Scientist: The target is a bacterial YCII-related domain-containing protein.

Target sequence: MKYLALIYSAPDAGPQPDSPEFGPYMAVWQSITDTYTNDGVMVAGEALQPVETATSIRIRNGKTELTDGPFAETKEHLGGFYMFECDTLDDAIRYAKMIPTTEHGTVEVRPIMTFE

Starting nanobody, numbered sequentially: QVQLVESGGGLVQPGGSLRLSCAASGITISNQLVGWYRQAPGKQRELVARSFKGKPPEYADSVKGRFTISRDNDKSTVYLQMNSLKPEDTAVYYCNIVFSFPGLGGKYDSWGQGTQVTVSS

Structure prediction before any mutation:
Amino acid sequence: MKYLALIYSAPDAGPQPDSPEFGPYMAVWQSITDTYTNDGVMVAGEALQPVETATSIRIRNGKTELTDGPFAETKEHLGGFYMFECDTLDDAIRYAKMIPTTEHGTVEVRPIMTFE
Amino acid sequence: QVQLVESGGGLVQPGGSLRLSCAASGITISNQLVGWYRQAPGKQRELVARSFKGKPPEYADSVKGRFTISRDNDKSTVYLQMNSLKPEDTAVYYCNIVFSFPGLGGKYDSWGQGTQVTVSS
Repeated sequence: MKYLALIYSAPDAGPQPDSPEFGPYMAVWQSITDTYTNDGVMVAGEALQPVETATSIRIRNGKTELTDGPFAETKEHLGGFYMFECDTLDDAIRYAKMIPTTEHGTVEVRPIMTFE
Repeated sequence: QVQLVESGGGLVQPGGSLRLSCAASGITISNQLVGWYRQAPGKQRELVARSFKGKPPEYADSVKGRFTISRDNDKSTVYLQMNSLKPEDTAVYYCNIVFSFPGLGGKYDSWGQGTQVTVSS
């Protein structure tokens, strides 16, 4: 079964590049990428560009409205995702818990609807 | 921890060629946005070329057709092949990596210390 892991974080959350924690933090990101690949569970994983590059689109009363930035006015913004293929939700959650963002943001895991 | 070291700069005559290298340590570059920037004296740093997986490279108009960005992911190295060099290409050239791990969203980057390219007439 396929699961989508949506990764949310506040803009300033997590170790900063000039801190001693940054190197180890980046090493964890590389380590989980290797783990997902070696275990054969990673179907896809993509980073989005910063939130200021977003364009939000809505149509109201026949009028198209374009807004710079993300639609949701939240403190945590979508930064990227992984798509896992594994046997159970418990397995998907186990892999998602490895994502460093769980320590300073949120990872949402949802099963992908499949028909075959 | 993440370190970028540029090499391959130098003095070259107009019309000449140079190949810049950027060795990355502490990170694998395969999924990262990698690029070359340059800064001439008295000017702001400007994009020269950048590369991201699955997309055509982007080049500044002033270097299109003369410069080529490439990478060797196994060696964690980014290259800039510079042909038909002109005096106006004289600058310090910087390597840049924007970290593109899922969830980071291009939030952070790292820069090398730069390598001087001088094209003397």

Every structure and binding outcome here is a computational prediction, and none comes from an assay.

The first swap is Y108A in the binder's CDR3, where tyrosine rests against target P17 and F22. Is affinity likely to rise or fall?

Colleague: Likely to fall, and the binder's placement becomes uncertain. Alanine probably cannot replace the ring's packing in this pose.

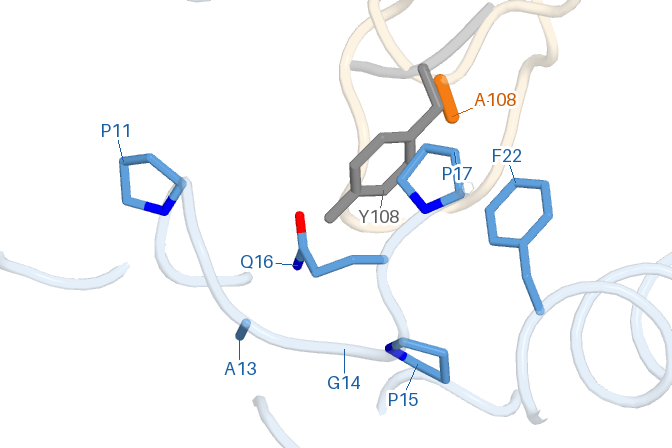
Y108A overlaid on the parent pose near target P17 and F22, with the old side chain gray, the new orange and target residues blue. Only one of the repeated predictions is pictured each time, with dashes for its possible hydrogen bonds; the description keeps to bonds found in a majority of the models.

Scientist: Imagine F99L+F101L+Y108S, all in CDR3. Binder F99 touches target F22 and M26, and F101 touches M26, W29 and Q30. How would affinity compare?

Colleague: Predicted affinity is lower, with no dependable pose. Removing three aromatic rings plausibly costs hydrophobic contact, though their individual shares are unknown.

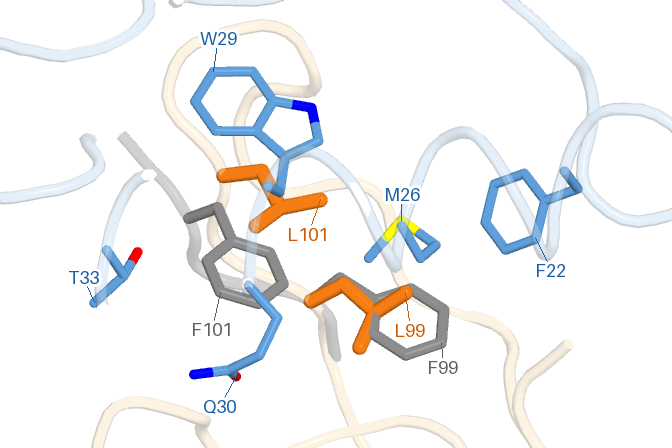
F99L and F101L overlaid on the parent pose near target F22, M26 and W29.

Scientist: Is Y108R, again at the ring beside target P17 and F22, an upgrade?

Colleague: No, a predicted downgrade, with unresolved contacts. Arginine is long, but its charged tip may suit that nonpolar patch poorly.

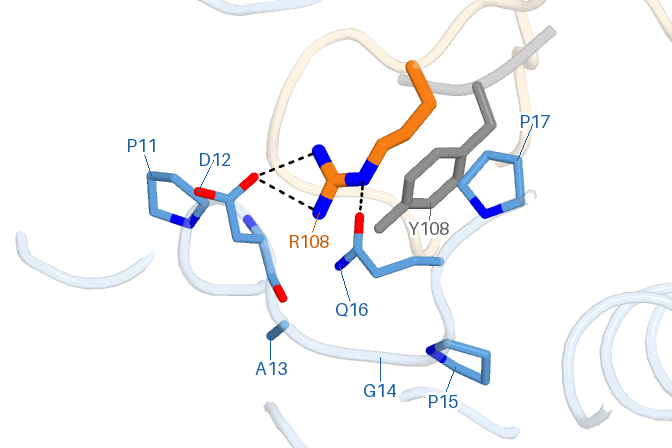
Y108R near target Q16 and P17.

Scientist: Next is T28F+F101G+G105Y. Binder T28, in CDR1, hydrogen-bonds to target Q30, F101 lies against M26 and W29, and G105 grazes A47 through P50. Will the target be bound less tightly?

Colleague: Yes, less tightly in the prediction, and no clear pose emerges. Losing F101's ring is one suspect, but either added ring could also interfere.

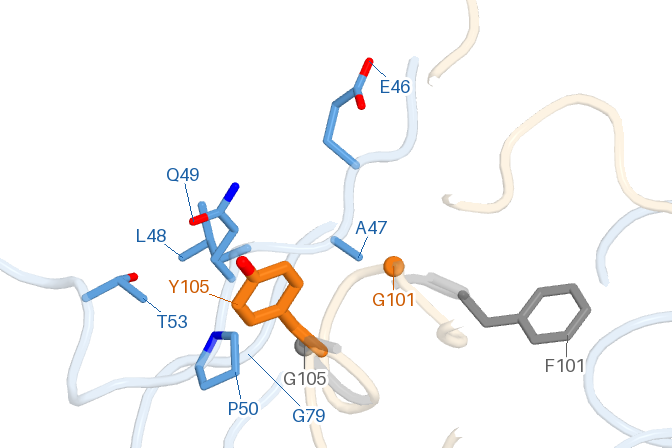
G105Y and F101G overlaid on the parent pose near target A47 through P50.

Scientist: Assess T28F+L104I+G105V. Besides those two positions, it alters binder L104, which contacts target Y25, M26 and W29. Gain or loss?

Colleague: A likely loss of affinity, without a reliable pose. Isoleucine and valine branch next to the backbone and might strain CDR3, but no swap is isolated.

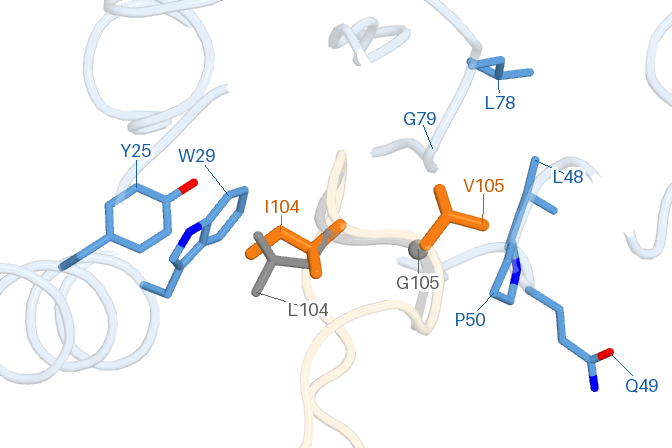
G105V and L104I overlaid on the parent pose near target Y25, W29 and P50.

Scientist: Suppose the only differences are K53R+G103I+G105N. Binder K53, in CDR2, has no lasting target contact, G103 skims target I7, W29, G79 and G80, and G105 lies near P50. How does affinity compare?

Colleague: It is expected to be lower, and the geometry is unclear. Position 103 may lack room for isoleucine, though the other swaps could contribute.

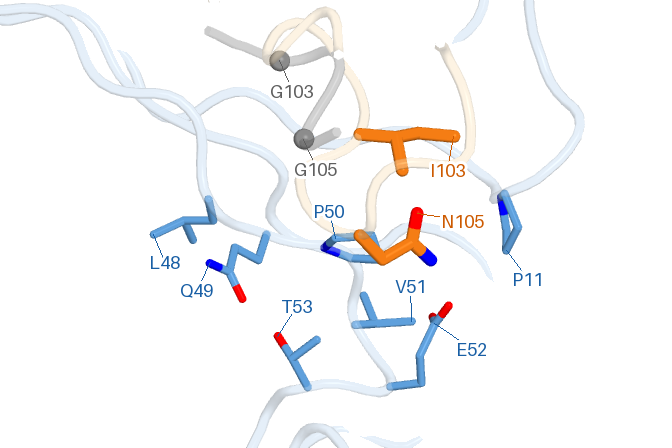
G103I and G105N overlaid on the parent pose near target P50, V51 and E52.

Scientist: Is T28L+G105I+Y108S an upgrade? It replaces the threonine bonded to target Q30, the glycine near P50 and the tyrosine on P17 and F22.

Colleague: Yes, a predicted upgrade, and it becomes the parent sequence. The pose shifts. Binder I105 nestles against target S9, P11, V51 and H77, with a backbone hydrogen bond to V51. L28 makes no persistent contact, and S108 only brushes P17 and F22. Binder Q1 and V2 gain backbone bonds to target S19 and P17, while F101, P102 and L104 lose contact with Q30, G45 and Y25, respectively.

The new packing and backbone bonds may outweigh the missing tyrosine, but no single swap can take the credit.

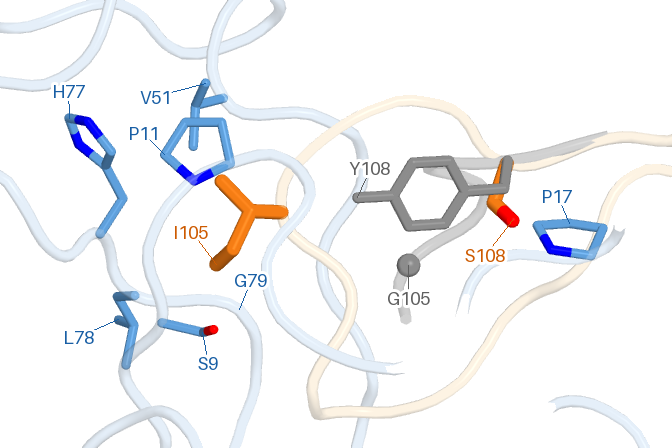
G105I and Y108S near target P11, P17, V51 and H77, with the old binder overlaid on the new pose.

Scientist: Binder F101 now sits against target Y25, M26 and W29. Will F101W loosen binding?

Colleague: Yes, binding is predicted to be much looser, with no settled pose. Tryptophan's larger ring may not fit against this helix.

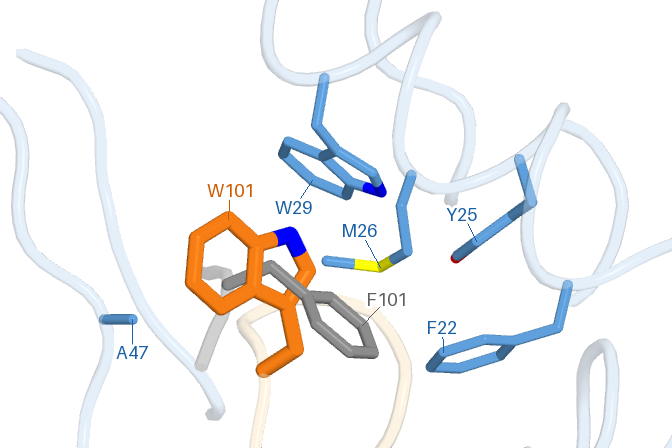
F101W near target Y25, M26 and W29.

Scientist: Is F99Q likely to gain or lose affinity? That binder ring currently contacts target P17 and F22.

Colleague: Likely to lose a great deal, and the placement is doubtful. A polar amide is probably a poor substitute for a ring between nonpolar neighbors.

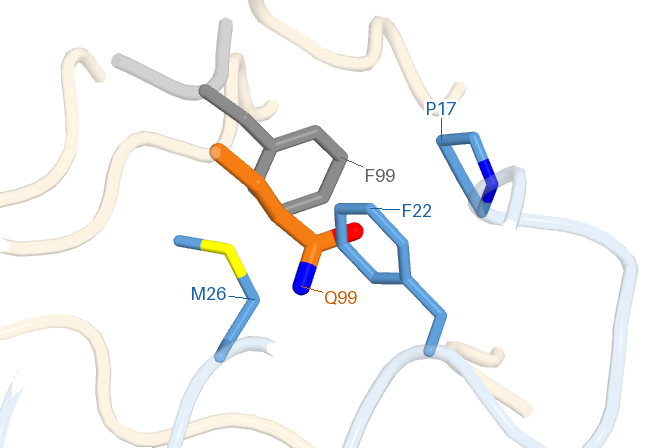
F99Q overlaid on the parent pose near target P17, F22 and M26.

Scientist: Picture P102F alone. The binder's proline contacts target W29, E46, A47, G80 and Y82, with a backbone hydrogen bond to G80. How would affinity compare?

Colleague: Modelled affinity is lower. Phenylalanine reaches target I7 but gives up Y82 and the G80 bond. The pose moves, bringing binder L33 and F52 onto target E52 while breaking the backbone bonds from Q1 and V2. Compact, rigid proline probably holds the loop in a better register.

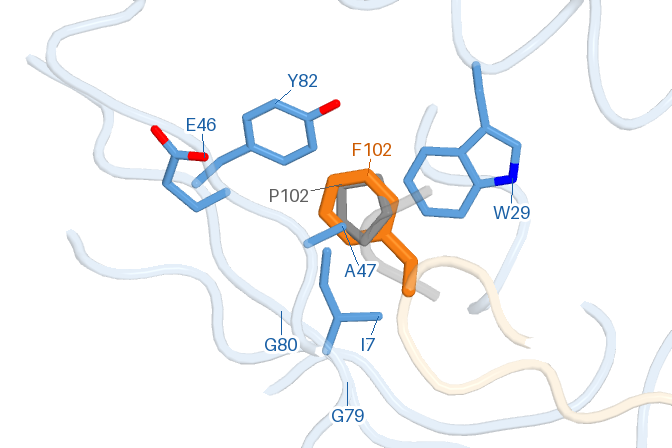
P102F near target I7, W29, G80 and Y82.

Scientist: Is G103Q an upgrade? This binder glycine lightly touches target I7, S9, W29 and T101.

Colleague: No, a large predicted downgrade, leaving the pose undetermined. The loop may need glycine's small size or backbone freedom, which would also fit the round containing G103I.

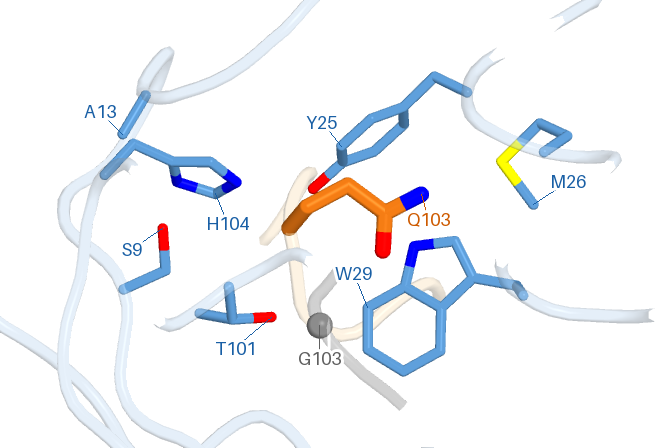
G103Q near target S9, W29 and T101.

Scientist: Binder G106, also in CDR3, just grazes target P50. Will the target be held less tightly after G106R?

Colleague: No, more tightly by prediction, so the swap joins the parent sequence. Arginine lies against target P11 and forms salt bridges with D12 and E52, while binder L104 picks up P50. Bridging two acidic residues with one positive side chain probably explains the gain.

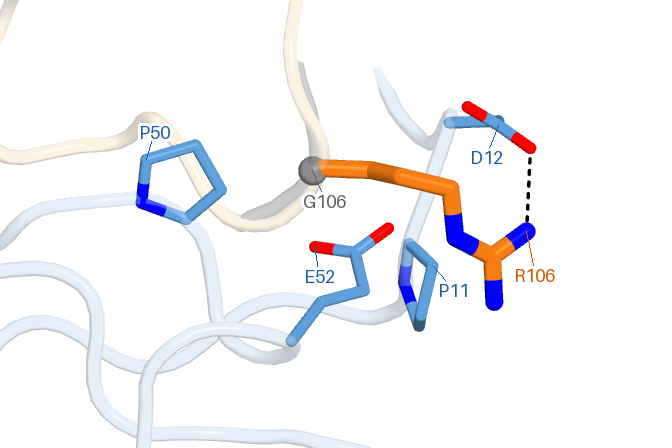
G106R near target P11, D12 and E52.

Scientist: Assess I27V+F101L+I105R. Binder I27, in CDR1, contacts target F22 and M26, F101 meets Y25, M26 and W29, and I105 sits among S9, P11, V51 and H77. Gain or loss?

Colleague: Likely a steep loss of affinity, with no trustworthy pose. Two hydrophobic side chains shrink and a third becomes charged, and any of these could be responsible.

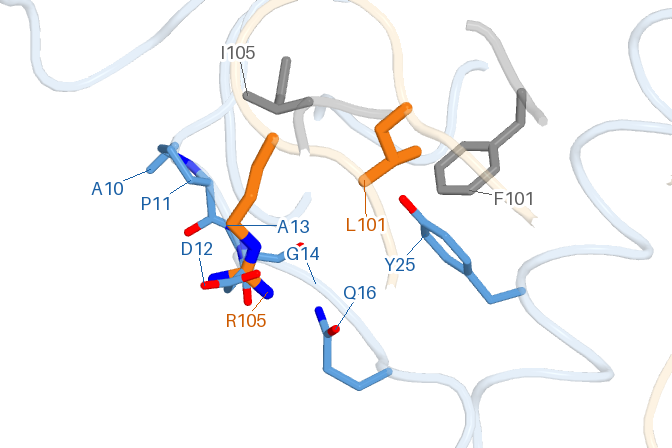
I105R and F101L overlaid on the parent pose near target P11, D12 and Y25.

Scientist: Imagine N31R+R106G+S108Y. Binder N31, in CDR1, hydrogen-bonds to target Q30, R106 pairs with D12 and E52, and S108 skims P17 and F22. How would affinity compare?

Colleague: Far lower, according to the prediction. Y108 packs against target P17 and F22 and hydrogen-bonds to Q16, but R31 only brushes Q30 and D34, and both salt bridges vanish. Binder L104 and K107 also leave target P50. Removing R106 is the likeliest cause, since adding it alone helped.

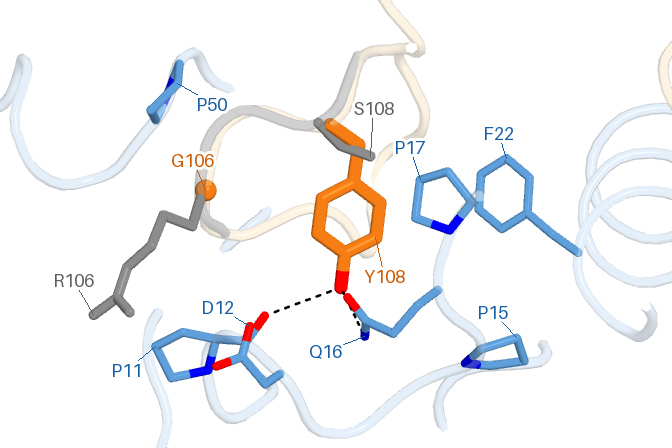
S108Y and R106G near target D12, Q16, P17 and F22.

Scientist: Binder K107, in CDR3, leans on target P50. Is K107M an upgrade?

Colleague: No, a severe predicted downgrade, with uncertain placement. The contacts don't explain it, since methionine could also pack against proline. Lysine's charge may matter near this acidic surface.

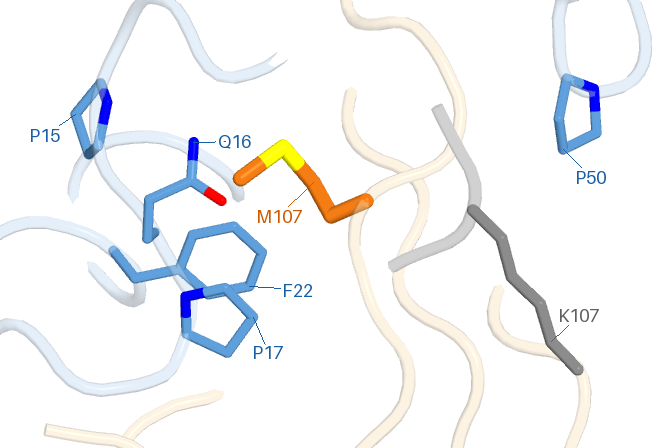
K107M overlaid on the parent pose near target P17 and P50.

Scientist: Will N31R alone, replacing the asparagine bonded to target Q30, make binding less tight?

Colleague: No, predicted binding is about equally tight, and the parent sequence keeps N31. Arginine packs against Q30, perhaps offsetting the lost hydrogen bond. This suggests that the earlier triple swap's loss came mainly from positions 106 or 108.

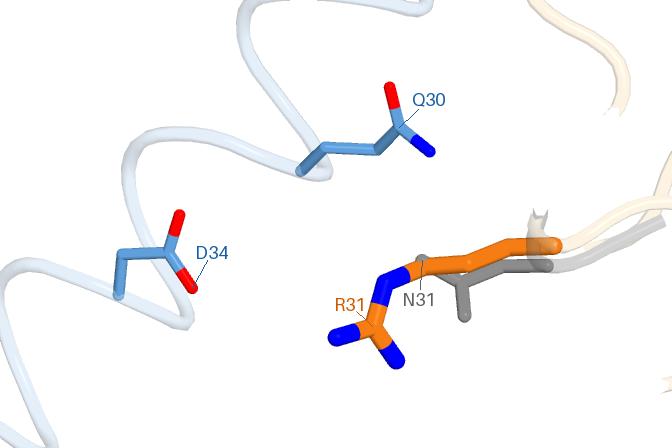
N31R near target Q30 and D34.

Scientist: Which design is best overall?

Colleague: The one carrying T28L+G105I+G106R+Y108S. It is predicted to bind far better than the start, with moderate confidence in its interface.

Final sequence: QVQLVESGGGLVQPGGSLRLSCAASGILISNQLVGWYRQAPGKQRELVARSFKGKPPEYADSVKGRFTISRDNDKSTVYLQMNSLKPEDTAVYYCNIVFSFPGLIRKSDSWGQGTQVTVSS

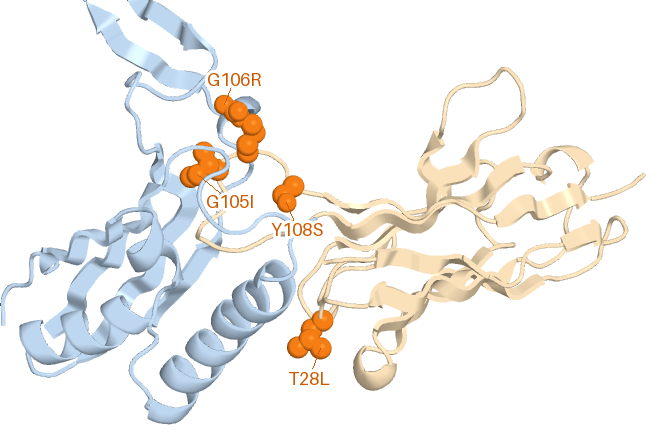
The final complex, with the target pale blue, the binder pale orange and the changed side chains as orange spheres.

Scientist: What does this target want from a binder?

Colleague: The predictions favor a CDR3 that combines hydrophobic packing with positive charge. Phenylalanines at binder 99 and 101 cover target P17, F22, Y25, M26 and W29. Proline at 102 sits against target G80 and Y82, followed by glycine at 103. Isoleucine at 105 fits beside target V51, although it was never tried alone. Arginine at 106 reaches target D12 and E52, and lysine is preferred to methionine at 107. Binder I27 and the backbone bonds from Q1 and V2 add support, while position 31 accepts asparagine or arginine.

They disfavor extra bulk at 101 through 103, a polar amide at 99, and removing the charge at 106 or 107. Position 108 seems to depend on the pose: tyrosine beats alanine and arginine in the starting arrangement, yet serine suffices in the shifted one.